The binding site on cutB, the medium chain of glyceraldehyde dehydrogenase from Sulfolobus acidocaldarius, posed a mixed chemical problem. Its loops and helices put prolines and other nonpolar groups among charged side chains and exposed backbone, so a binder had to cover greasy surface while finding partners for the polar atoms it buried.

The target sequence: MYPPEFSYVRAESLQEALKFLEGNDNTRPLAGGQSLIPMLKLRVLSPDYILDINRLNELNYVKTSLNGVSIGALTRYHDILSNDIVKSKVPLMHHATRTIGDMQVRNMGTIGGAISNADPASDMPVVLTALNATIILSSASGSRSVKALDFFKGPFTTDTNKGELVTQIEVPVLDGYKTVYKKVVRRAGDYALASVALAIKLKGNEIEDIKLAYGGVHDKPFRAMEVEKNVIGKKLNDDLVKDIASKVSSQINPPSDHRGSSWYRREVVKVLTMKAFKEVA

The starting binder, a 120-residue nanobody: QVQLVESGGGVVQPGRSLRLSCAASGFTFDDYYMGWYRQAPGKQRELVAYIYGSSGSTYYADSVKGRFTISRDNSKNTMYLQMNSLKPEDTAVYYCARGDWSLEDYFDYWGQGTQVTVSS

Backbone model:
Amino acid sequence: MYPPEFSYVRAESLQEALKFLEGNDNTRPLAGGQSLIPMLKLRVLSPDYILDINRLNELNYVKTSLNGVSIGALTRYHDILSNDIVKSKVPLMHHATRTIGDMQVRNMGTIGGAISNADPASDMPVVLTALNATIILSSASGSRSVKALDFFKGPFTTDTNKGELVTQIEVPVLDGYKTVYKKVVRRAGDYALASVALAIKLKGNEIEDIKLAYGGVHDKPFRAMEVEKNVIGKKLNDDLVKDIASKVSSQINPPSDHRGSSWYRREVVKVLTMKAFKEVA
Amino acid sequence: QVQLVESGGGVVQPGRSLRLSCAASGFTFDDYYMGWYRQAPGKQRELVAYIYGSSGSTYYADSVKGRFTISRDNSKNTMYLQMNSLKPEDTAVYYCARGDWSLEDYFDYWGQGTQVTVSS
Repeated sequence: MYPPEFSYVRAESLQEALKFLEGNDNTRPLAGGQSLIPMLKLRVLSPDYILDINRLNELNYVKTSLNGVSIGALTRYHDILSNDIVKSKVPLMHHATRTIGDMQVRNMGTIGGAISNADPASDMPVVLTALNATIILSSASGSRSVKALDFFKGPFTTDTNKGELVTQIEVPVLDGYKTVYKKVVRRAGDYALASVALAIKLKGNEIEDIKLAYGGVHDKPFRAMEVEKNVIGKKLNDDLVKDIASKVSSQINPPSDHRGSSWYRREVVKVLTMKAFKEVA
Repeated sequence: QVQLVESGGGVVQPGRSLRLSCAASGFTFDDYYMGWYRQAPGKQRELVAYIYGSSGSTYYADSVKGRFTISRDNSKNTMYLQMNSLKPEDTAVYYCARGDWSLEDYFDYWGQGTQVTVSS
């Protein structure tokens, strides 16, 4: 049988796109190539309109800002990976972007498309959750900010309201932090079985601050906030890392699928956690 | 062997309720998210709702939000769909499905379906 019919519309400016979204219910923005196709295949999103925003060059940028780095929602992964500002100021994002697919996938994927799709196994939502980045949502009537911790609501579900479009991501610069991103995949370039994003600031061997997030092992990016609070002020050593790994493994809610069982993902999380801390120690 | 068996379909008048059940076997039910799909004559199969593992996170299609409730009882390996305020456009074969995020369709096993008909 046919897929549901929809109309394709291309916007030439942000104002045009936002006005279209305000006036036309059941519209799905298209950003990049591949990140929106799975949602259409789920058929849960049977839009009347596909609004192609790929020509909105005003949303394609990486700039320094007062409190961090501003990234336009249509910035391609390839451009993020090769960007000197991201490489120097947000190395966690740079490293995670390197793990995303092959060059053709990175050329077509956008940061805004990835976080709007909100696949639980996706890399960028994990990074943004670890950094608690600010996500800017624009509509015809104005804009609002949402923290990454409040933006991802569940599998393929975000805090985006009717008529809103993700237009910018603000990422903090964490001076003095060591960062690492690791994931386990079944095949190179696949979605993660499990992933970890770690940012840690040490005073000597004492934990001054820590940000710890996981992907592929919960219904949305999991931020281990209770564990983070409990380890502030403690000395980083092998026994503490084992305790962290065990506690995180008990707090996640990993699925079973053909990539791996729930039990296997809990074990992978323990190993990933220990490897991440070893790299920053 | 994975088996998913739907029950509870039938013919009802508009505005009435039905409760569908999906009995699952052959896998660790608690570990999988589960979904209900439906297919009306001449139309593509569409996702109605899904429910994530033990945490209970749920998703509903806009057409059923506020009227349908998905739930699961992991002790009985059973998923449910409570369908209230039924409309003629809810007429379809309803399928139970087991979730797999790595697949293109995000579900790997399907039941045989149960017919729901809403008519005067």

All structures here were computed, and each verdict came from a predicted interface score, with no affinity measured. Residues are numbered sequentially along each chain, not by an antibody scheme.

In the starting model, the binder's CDR1 loop met target S256 and S262, CDR2 reached target P155, H218, D219 and N253, and CDR3 gathered around target H258. A script chose the swaps, making each mutant from the best design so far, called the template. Swaps always refer to the binder.

## Mutant 1: charge in CDR3

D30S+L103E+E104F was predicted to bind worse than the starting template. Binder L103 had rested against target H258, while D30 and E104 had no stable partners. Replacing leucine with a carboxylate may have spoiled that packing, but the mutant could not be placed reliably enough to tell.

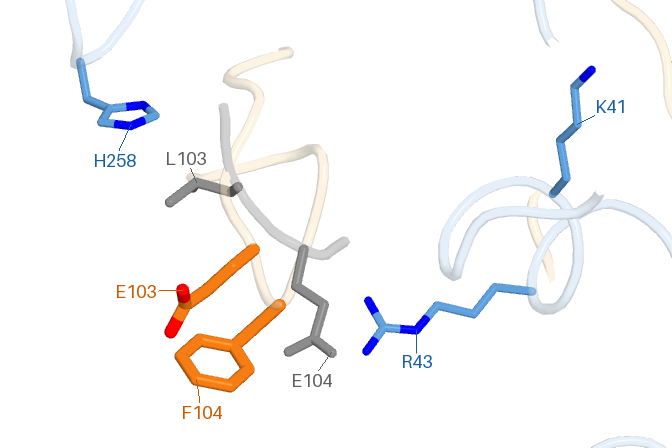
L103E and E104F are shown with target K41, R43 and H258, with old side chains in gray, new ones in orange and target residues in blue. Each close-up shows one of several predicted models, with close polar atoms joined by dashes; the discussion ignores those that don't recur across predictions.

## Mutant 2: tyrosine at 101

D30S+W101Y+E104P was probably inferior by the score. Binder W101 had lain against target P120 and P255, and tyrosine's smaller ring and polar hydroxyl may have suited that surface less well. With the new binding pose uncertain, this remained a guess, and the template stood.

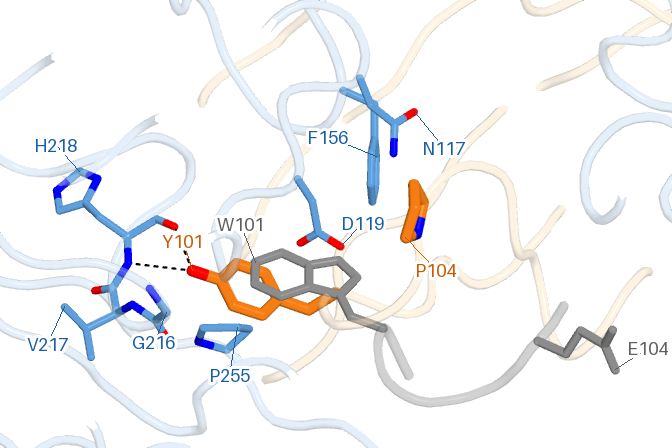
W101Y and E104P appear with target residues including F156, H218 and P255.

## Mutant 3: three valines and a histidine

Y50V+Y59V+S102H+Y106V was a predicted loss. Binder Y50 had packed and hydrogen-bonded with target P155, Y59 had covered target V44, and S102 had bonded to target H258. Short valines plausibly could not replace the tyrosines' reach, though no dependable pose emerged to single out a cause.

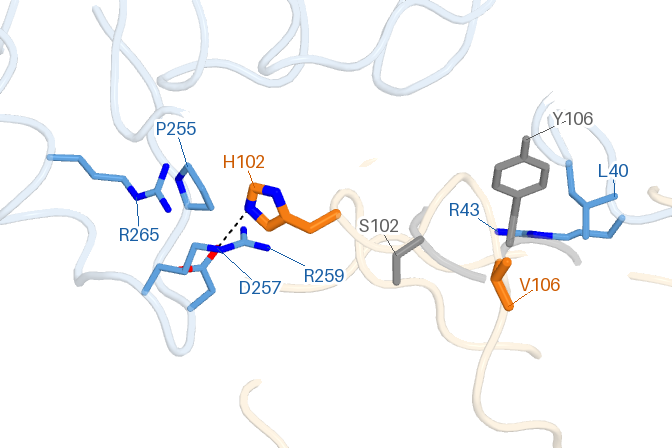
S102H and Y106V are shown, with the old binder laid onto the new pose, among target residues including R43, D257 and R259.

## Mutant 4: tryptophan and two prolines

D30S+Y50W+G53P+E104P improved predicted binding and became the template. Binder W50 stayed against target P155 but gave up the tyrosine's hydrogen bond. Where G53 had made no lasting contact, P53 leaned on target P255 and formed a backbone hydrogen bond to target N253. Binder P104 only grazed target K41, and S30 stayed free.

In the framework, binder Y37 and Q44 gained hydrogen bonds to target L42 and R43, respectively. Proline restricts the backbone and may have held CDR2 in a useful shape, but the four swaps shared the credit.

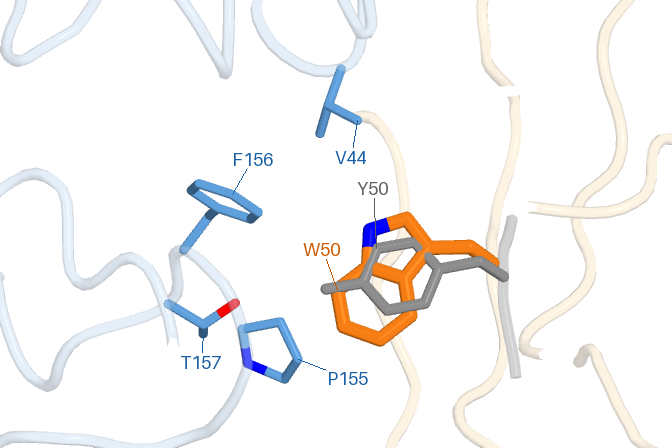
Y50W is shown with target V44, P155, F156 and T157.

## Mutant 5: leucine at 101

S55G+W101L left predicted binding essentially unchanged, and the template stayed. Binder L101 contacted target P120 and F156 where tryptophan had contacted P155, and G55 shed only faint contacts. Binder Y33 settled onto target P155 and P255, perhaps offsetting hydrogen bonds lost from binder Y37, R45 and P53.

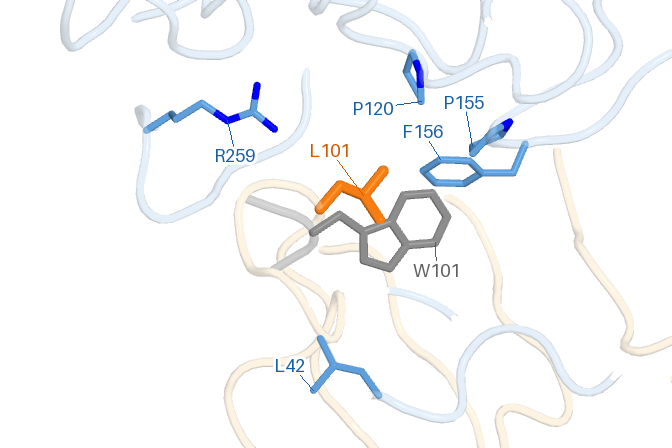
W101L appears with target L42, P120, P155, F156 and R259.

## Mutant 6: neighbors in CDR2

P53G+S54N was predicted to be harmful. Binder G53 lost proline's packing against target P255 and its backbone bond to target N253, which N54 merely brushed, as serine had. Framework contacts with target L42 and R43 also disappeared. Removing the proline seemed the likelier cause.

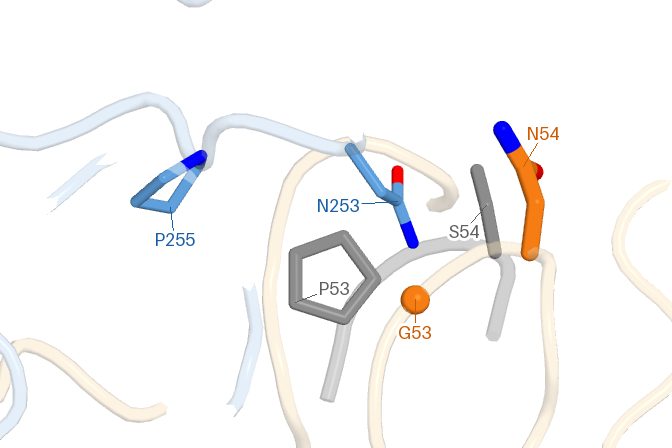
P53G and S54N are drawn with target N253 and P255.

## Mutant 7: glycine and phenylalanine

P53G+W101F was slightly inferior by the score. Glycine again surrendered the contacts with target N253 and P255, while binder F101 spread across target P120, P155 and F156. The smaller loss than in mutant 6 hinted that phenylalanine compensated, although the absence of S54N could also have mattered.

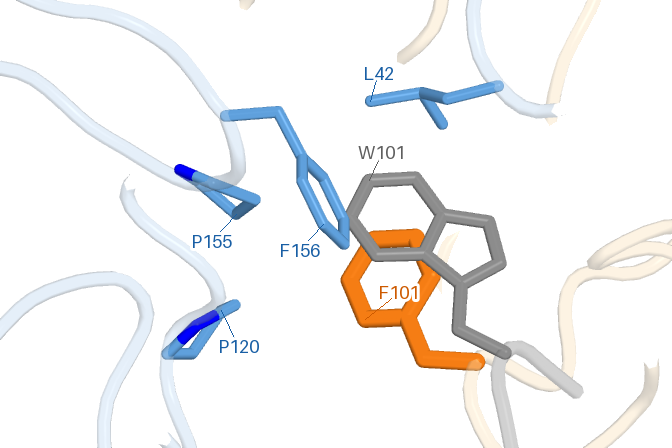
W101F is shown with target L42, P120, P155 and F156.

## Mutant 8: an amide at 57

S55G+S57N produced a large predicted loss. Binder N57 kept serine's hydrogen bond and packing with target D219, and the bonds lost elsewhere had also vanished harmlessly in mutant 5, so the contacts did not explain the drop. Since that mutant carried S55G too, suspicion fell on the longer asparagine.

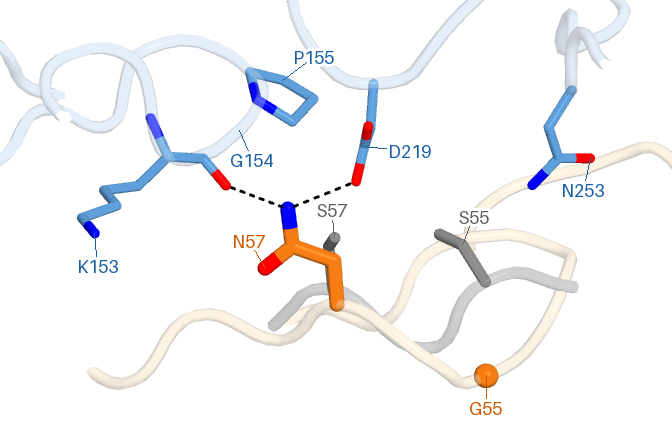
S57N and S55G appear with target K153, G154, P155, D219 and N253.

## Mutant 9: swaps in two loops

S55G+S57T+W101L+Y106W was predicted to bind better, and all four swaps entered the template. Binder Y106 had contacted target P38 and L42, whereas W106 lay against target V44 and F156. Binder L101 also reached F156, and T57 kept the hydrogen bond to target D219, though some framework contacts were lost.

Because S55G+W101L alone had been neutral, the gain pointed to S57T, Y106W or both. A broad indole ring covering nonpolar side chains offered a plausible explanation.

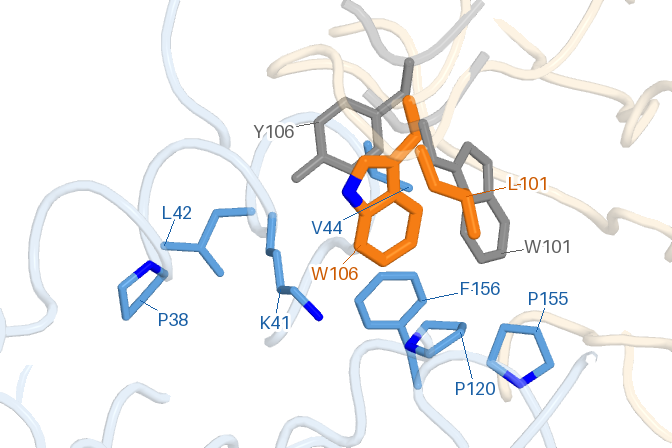
Y106W and W101L are shown with target residues including P38, L42, V44 and F156.

## Mutant 10: rings at 33 and 101

Y33W+T57S+L101F was predicted to be harmless but no help, and was not kept. Binder W33 lost tyrosine's hold on target P155 and P255. Meanwhile, S57 regained packing against target D219, and F101 touched target P155 as well as F156. These effects may have cancelled.

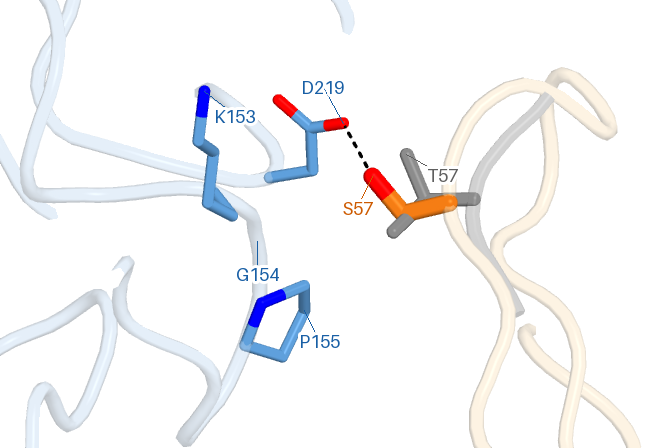
T57S is drawn with target K153, G154, P155 and D219.

## Mutant 11: a longer acid at 31

D31E+T57S+L101F gave a slight predicted gain and became the template. Binder S57 and F101 added the same packing as in mutant 10, this time with Y33 intact. Binder E31 reproduced aspartate's hydrogen bonds to target S256 and its contact with S262, so the contacts showed no particular advantage for the longer acid.

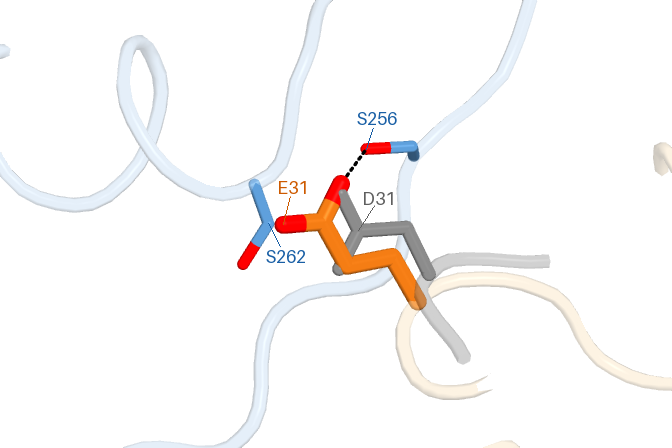
D31E appears with target S256 and S262.

## Mutant 12: two lysines

With E31D+S54K+L103K, predicted binding was about the same, so the template remained. Binder D31 kept the backbone pairing with target S256 but lost the other hydrogen bond, and K54 sat near the like charge of target R266. Binder K103 still rested on target H258, perhaps using its hydrocarbon stem much as leucine had.

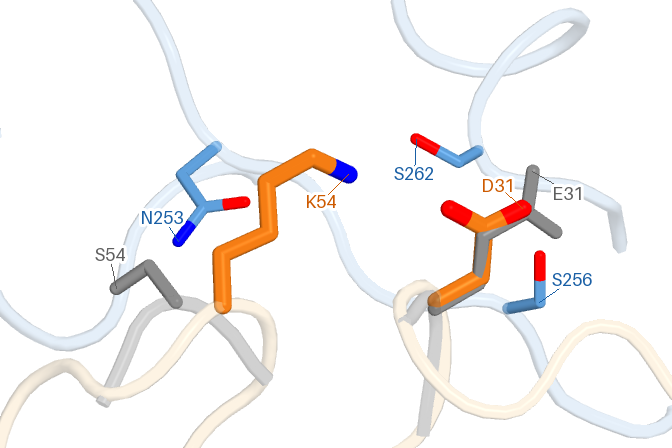
E31D and S54K are shown with target N253, S256 and S262.

## Mutant 13: lysine at 54 alone

S54K was slightly superior by the score and was carried forward. Serine had only skimmed target N253, whereas lysine packed against it. The added contact apparently outweighed any repulsion from nearby target R266. This also suggested that E31D or L103K had masked a small benefit in mutant 12.

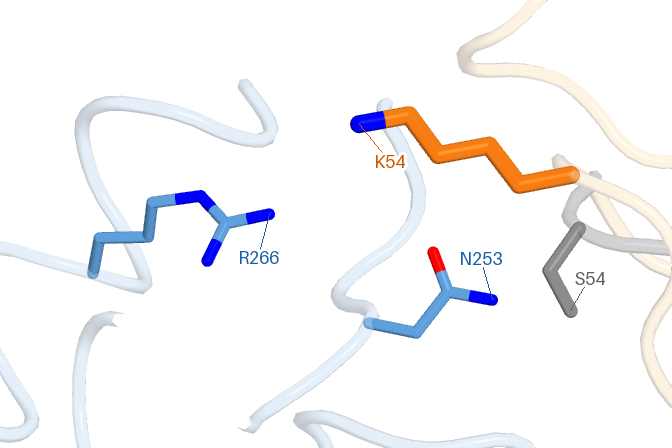
S54K is drawn with target N253 and R266.

## Mutant 14: methionine at 107

E31D+K54S+F107M slightly reduced predicted binding. Binder D31 matched glutamate's contacts, and neither residue at 107 engaged the target consistently. Binder S54 gave up the packing against target N253, which could have been enough to explain the dip, although binder Q44 also left target Y2.

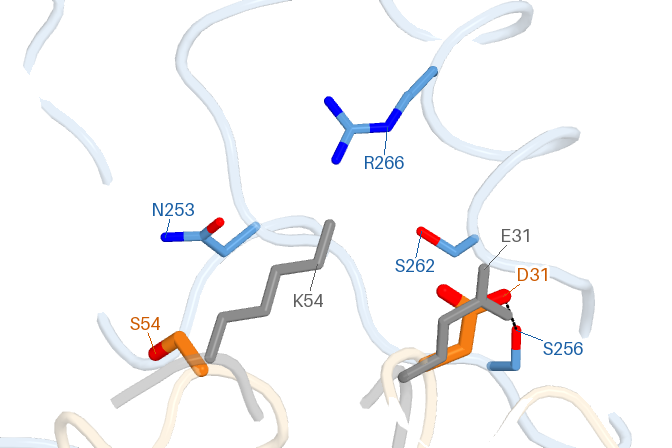
E31D and K54S appear with target N253, S256, S262 and R266.

## Mutant 15: an amide at 102

E31D+K54S+S102N was inferior by the score. Binder N102 exchanged serine's hydrogen bond to target H258 for bonds to target D257 and R259. Binder S54 bonded to target N253, and D31 stayed paired with target S256. The clearer loss than in mutant 14 implicated S102N, whose new bonds may not have repaid the cost of stripping water from an amide.

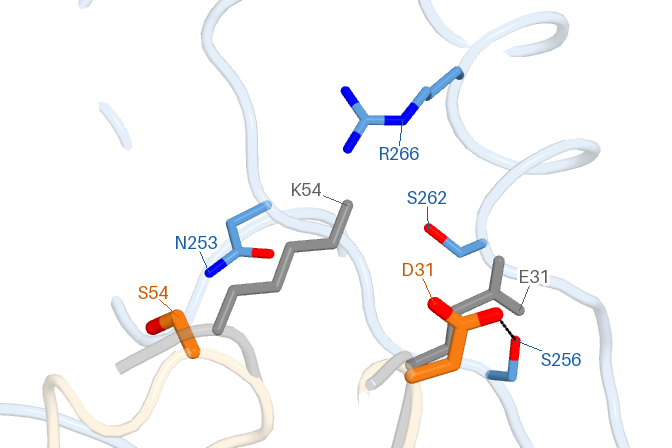
E31D and K54S are shown with target N253, S256, S262 and R266.

## What the predictions favor

The best design overall was mutant 13: QVQLVESGGGVVQPGRSLRLSCAASGFTFSEYYMGWYRQAPGKQRELVAWIYPKGGSTYYADSVKGRFTISRDNSKNTMYLQMNSLKPEDTAVYYCARGDFSLPDWFDYWGQGTQVTVSS

It carried D30S+D31E+Y50W+G53P+S54K+S55G+W101F+E104P+Y106W and was predicted to bind far better than the start, with moderate confidence in the modelled interface.

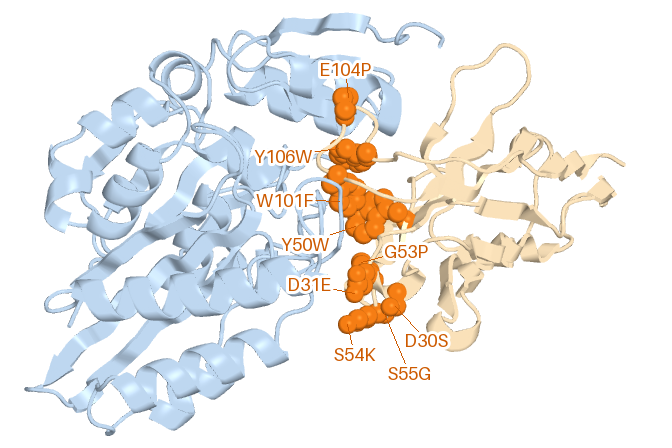
The final complex is shown with the target in pale blue, the binder in pale orange and side chains that differ from the start as orange spheres.

The predictions favor aromatic cover for the target's nonpolar patch: binder W50 on target P155, F101 across P155 and F156, and W106 against V44 and F156. Beside target N253 and P255, they favor proline at binder position 53 and, slightly, lysine at 54. Only the lysine was tested alone, so the other preferences are inferences.

They also favor keeping the polar anchors. In the final model, binder E31 bonded to target S256, much as aspartate had, and Y52 bonded to the backbone of target H218, D219 and N253. A small hydroxyl side chain at binder 57 served target D219. Binder D100 and S102 bonded to target H258, with L103 packed alongside, and binder D105 formed a salt bridge with target R43.

The swaps to avoid are those that accompanied predicted losses: glycine at binder position 53, asparagine at 57 or 102, glutamate at 103, and wholesale trimming of interface tyrosines to valine.